Client: My target is the endoribonuclease YbeY: MSIEILSLQRALPVDTERLHRHARLALEAVGQDHCDLSLVLVNDKRMRELNRTYRGKPSTTDVLSFEGPPGSPPRMPRFLGEIVISVPRAHRQAMTAGLSPEDELSNLLIHGVCHLLGFDHERGEEDQRIMKAEEEKIARHIRRKEGRGGEGITGKIPEGTGDIDPPDRKRVAPDRKGTL

My starting minibinder is: MTLEEAIEVFREHPGAYRFPGRVIYILAVDAVDDEDPEIREKIKKALEKRVKRVLKYLEALEEAQ

What is the site like?

Consultant: The target's strands offer hydrophobic Leu6, Phe66 and Val84 alongside acidic Glu4, Asp36 and Glu82, with a proline-rich loop nearby. Every structure and binding effect here is a computational judgment, not a measurement.

Client: Does tryptophan in place of binder Gly15, with valine in place of Tyr17, leave affinity intact? Only Tyr17 contacts the target, at Val172.

Consultant: Yes, predicted affinity is intact. Neither newcomer makes steady contact, so touching Val172 seems dispensable. The starting design remains the current lead.

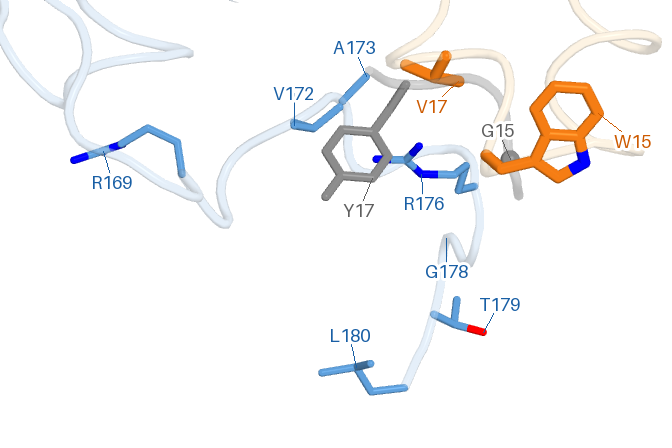
Tryptophan in place of Gly15 and valine in place of Tyr17, with target Val172 and Leu180; old side chains are gray, new ones orange, target residues blue. Here and below, any dashes link polar atoms that lie close in one sampled model; the text goes by what most predictions agree on, which may be fewer bonds.

Client: Is valine in place of Pro20, with isoleucine in place of Val23, worth pursuing? Pro20 meets target Phe79; Val23 meets target Leu50, Phe66, Glu82 and Val84.

Consultant: Yes, this mutant is predicted to bind better and becomes the current lead. Val20 grazes Phe79, while Ile23 keeps those partners except Leu50. Binder Phe19 and Glu63 gain target Pro73 and Arg75, suggesting better seating, though neither swap is isolated.

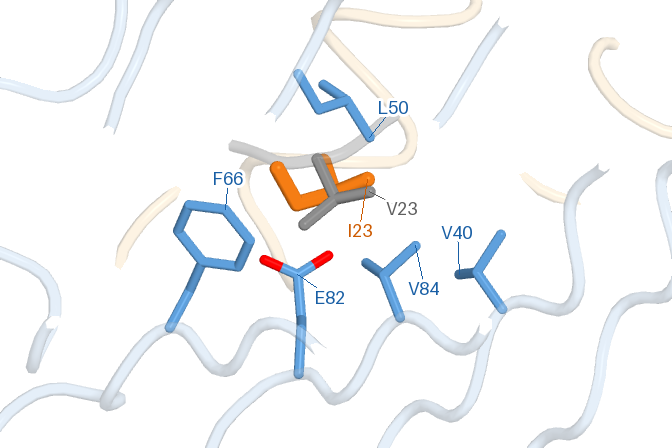
Isoleucine in place of Val23, with target Phe66, Glu82 and Val84.

Client: Would dropping methionine in place of Arg22 mean missing a better binder? Arg22 lies against target Arg169 and Val172.

Consultant: No, modelled binding is about the same. Met22 rests on target Phe66 instead, perhaps an even trade, and binder Ile24 gains a backbone hydrogen bond to target Glu82.

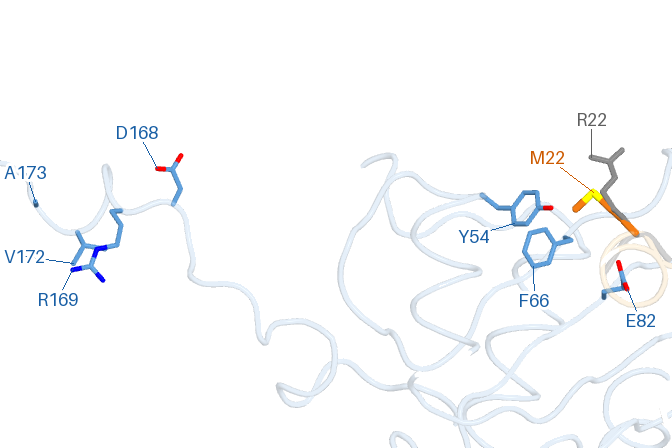
Methionine in place of Arg22, with target Phe66, Arg169 and Val172.

Client: How does tyrosine in place of Asp33, which has no steady partner, stack up against the current lead?

Consultant: Roughly level in the predictions, probably because this loop position stays unengaged.

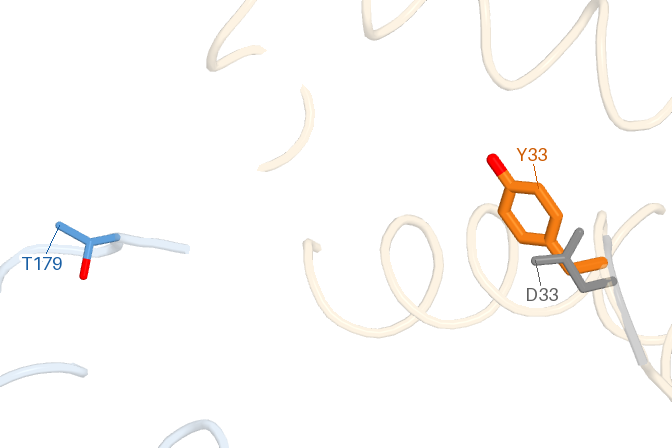
Tyrosine in place of Asp33, with target Thr179.

Client: Does valine in place of Gly21, which brushes target Phe79 and Glu82, preserve affinity?

Consultant: No, predicted affinity drops sharply. Val21 brushes only Glu82, and the binder shifts. This loop may need glycine's flexibility.

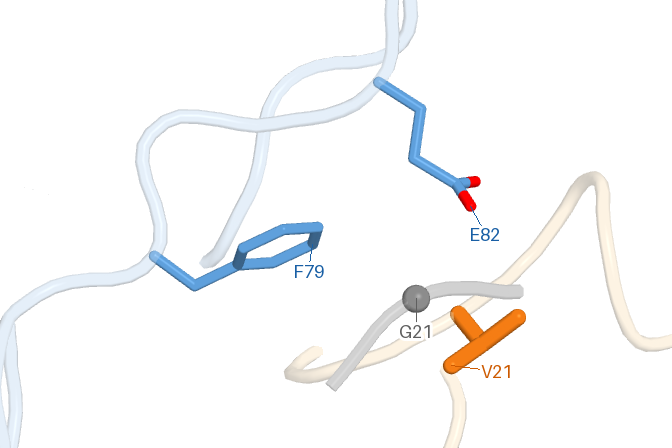
Valine in place of Gly21, with target Phe79 and Glu82.

Client: Is histidine in place of Lys56, which grazes target Met76, worth pursuing?

Consultant: Yes, computed binding improves, making this the current lead. His56 has no lasting contact, but the binder repositions and its Ile24 bonds to target Glu82. The Met22 mutant gains that bond without benefit, so the cause is unclear.

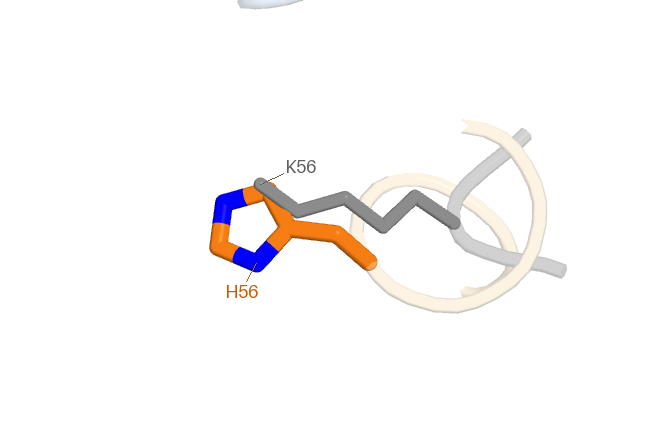
Histidine in place of Lys56, with no target residue close enough to show.

Client: Would I miss a better binder by skipping arginine in place of Glu38 plus isoleucine in place of Ala60? The originals skim target Arg10 and the proline-rich loop, respectively.

Consultant: No, predicted binding declines. Ile60 meets target Arg75, but Arg38 sits near Arg10, where like charges may repel.

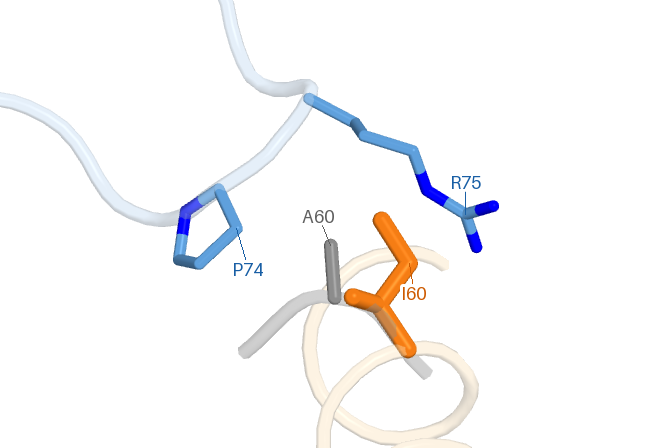
Isoleucine in place of Ala60, with target Pro74 and Arg75.

Client: How does phenylalanine in place of Arg50, with leucine in place of Ala64, compare? Arg50 touches target Glu4 and hydrogen-bonds to Ser38; Ala64 touches target Pro73.

Consultant: Far behind the current lead in modelled binding. Phe50 turns to target Phe79 and Leu64 loses contact. Giving up arginine's polar interactions may contribute.

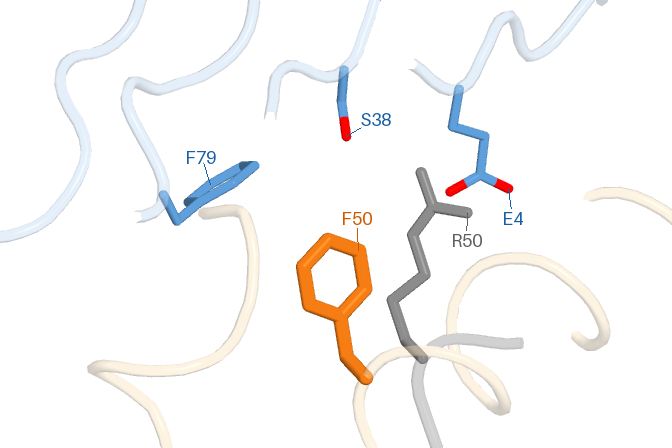
Phenylalanine in place of Arg50, with target Glu4, Ser38 and Phe79.

Client: Is affinity intact with tyrosine in place of Ile43 and leucine in place of Tyr57? Ile43 meets target Leu8; Tyr57 covers target Arg75, Met76 and Pro77.

Consultant: No, computed affinity falls steeply. Tyr43 keeps Leu8, while Leu57 reaches target Pro73 and Met76. Leucine may cover the loop poorly, or tyrosine may crowd Leu8.

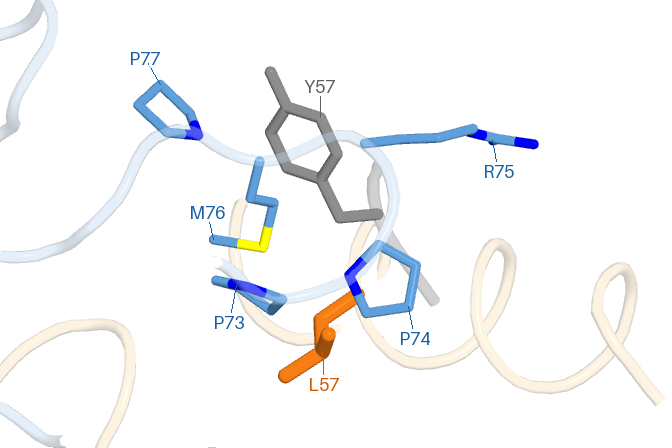
Leucine in place of Tyr57, with target Pro73 through Pro77.

Client: Is phenylalanine in place of Tyr25, with valine in place of binder Asp36, worth pursuing? Tyr25 has no steady partner; Asp36 forms a salt bridge with target Arg10.

Consultant: No, it is predicted to bind far worse. Phe25 stays unengaged, Val36 merely grazes Arg10, and the binder shifts. The lost charge pair is a plausible cause.

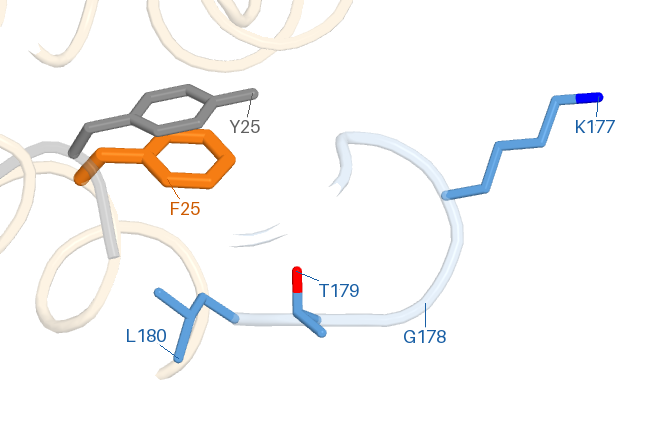
Phenylalanine in place of Tyr25, with target Lys177 through Leu180.

Client: Would omitting leucine in place of Phe19 plus tyrosine in place of Arg50 cost me a better binder? Phe19 touches target Pro69, Pro73 and Met76; Arg50 touches target Glu4 and Ser38.

Consultant: No, expected binding declines greatly. Leu19 only brushes target Pro69 and Phe79; Tyr50 keeps Ser38 but loses Glu4. Either lost packing or lost charge could matter.

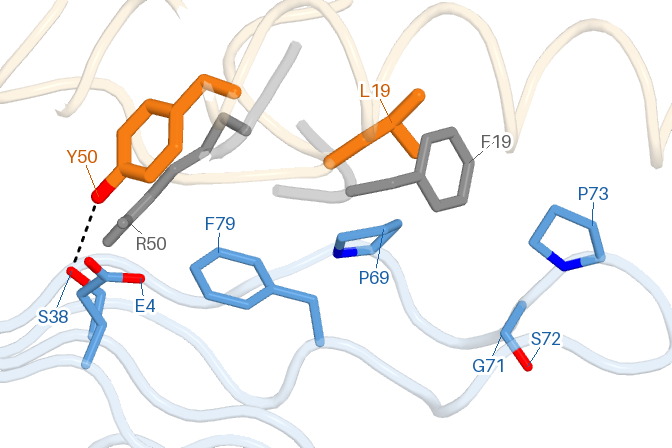
Leucine in place of Phe19 and tyrosine in place of Arg50, with target Glu4, Ser38, Pro69 and Phe79.

Client: How does histidine in place of Arg11, with isoleucine in place of Leu61, stack up? Only Leu61 contacts the target, at Pro73.

Consultant: Far behind, by prediction. Neither new residue holds a contact. Isoleucine's branching near the backbone may suit that helix position poorly.

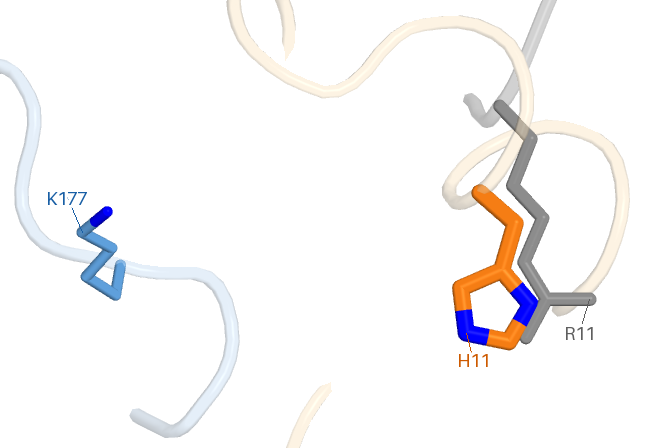
Histidine in place of Arg11, with target Lys177.

Client: Does serine in place of both Arg18 and Tyr25 leave affinity intact? Arg18 skims target Gly68, Pro69 and Phe79; Tyr25 has no regular partner.

Consultant: No, modelled affinity drops heavily. Ser18 touches Pro69, Ser25 stays free, and binder Ile24 loses its bond to target Glu82. These contacts hardly explain so large a loss.

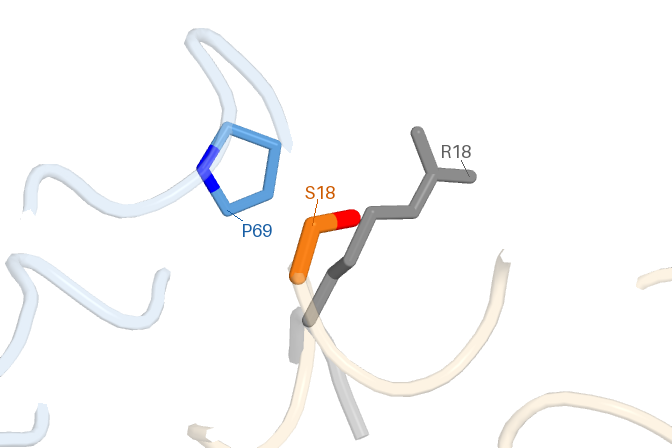
Serine in place of Arg18, with target Pro69.

Client: Is valine in place of Ile23, with glutamine in place of Arg53, worth pursuing? Ile23 meets target Phe66 and Glu82; Arg53 pairs with target Glu4 and Asp36.

Consultant: No, predicted binding is worse. Val23 keeps both partners and adds target Val84, but neutral Gln53 loses the salt bridges, a likely contributor.

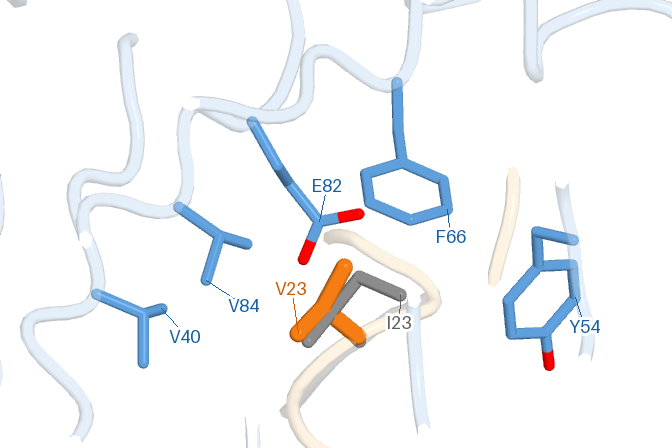
Valine in place of Ile23, with target Phe66, Glu82 and Val84.

Client: Would dropping phenylalanine in place of both Ile23 and Ala46 mean missing a better binder? Ile23 contacts target Phe66 and Glu82; Ala46 contacts target Leu6.

Consultant: No, computed binding is much weaker. Phe23 adds target Val40, Leu50 and Val84, and Phe46 adds target Glu4, yet the binder shifts, suggesting excess bulk.

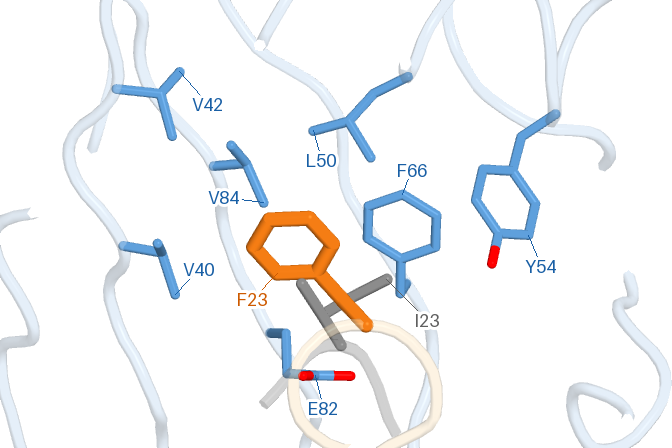
Phenylalanine in place of Ile23, with target Val40, Leu50, Phe66 and Val84.

Client: Which design is best overall?

Consultant: The one carrying Val20, Ile23 and His56, predicted to bind far better than the start: MTLEEAIEVFREHPGAYRFVGRIIYILAVDAVDDEDPEIREKIKKALEKRVKRVLHYLEALEEAQ

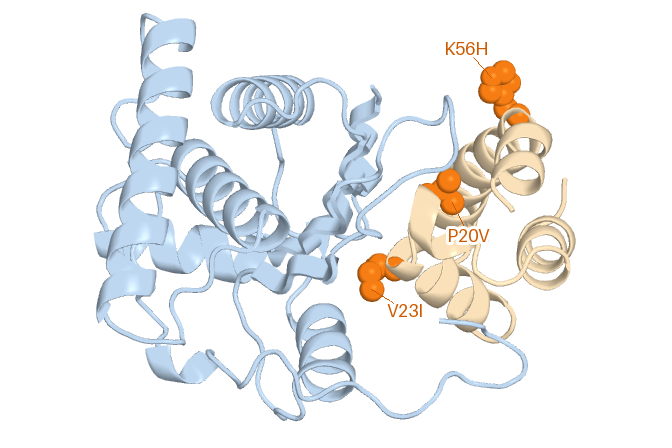
The final complex, target pale blue and binder pale orange, with the changed Val20, Ile23 and His56 as orange spheres.

Client: What does this target want from a binder?

Consultant: The predictions favor a medium-sized hydrophobic residue at 23 against target Phe66, Ile39 and Ile43 against target Leu8, and small Ala46 against target Leu6. Binder Phe19, Tyr57 and Leu61 supply aromatic and hydrophobic cover for the proline-rich loop. Charges should complement, with binder Lys49, Arg50 and Arg53 facing the acidic patch around target Glu4, and binder Asp36 facing target Arg10.

They also favor keeping binder Gly21, and avoiding positive charge near target Arg10 or large rings at both 23 and 46. Most swaps come in pairs, so most single-position preferences remain inferences.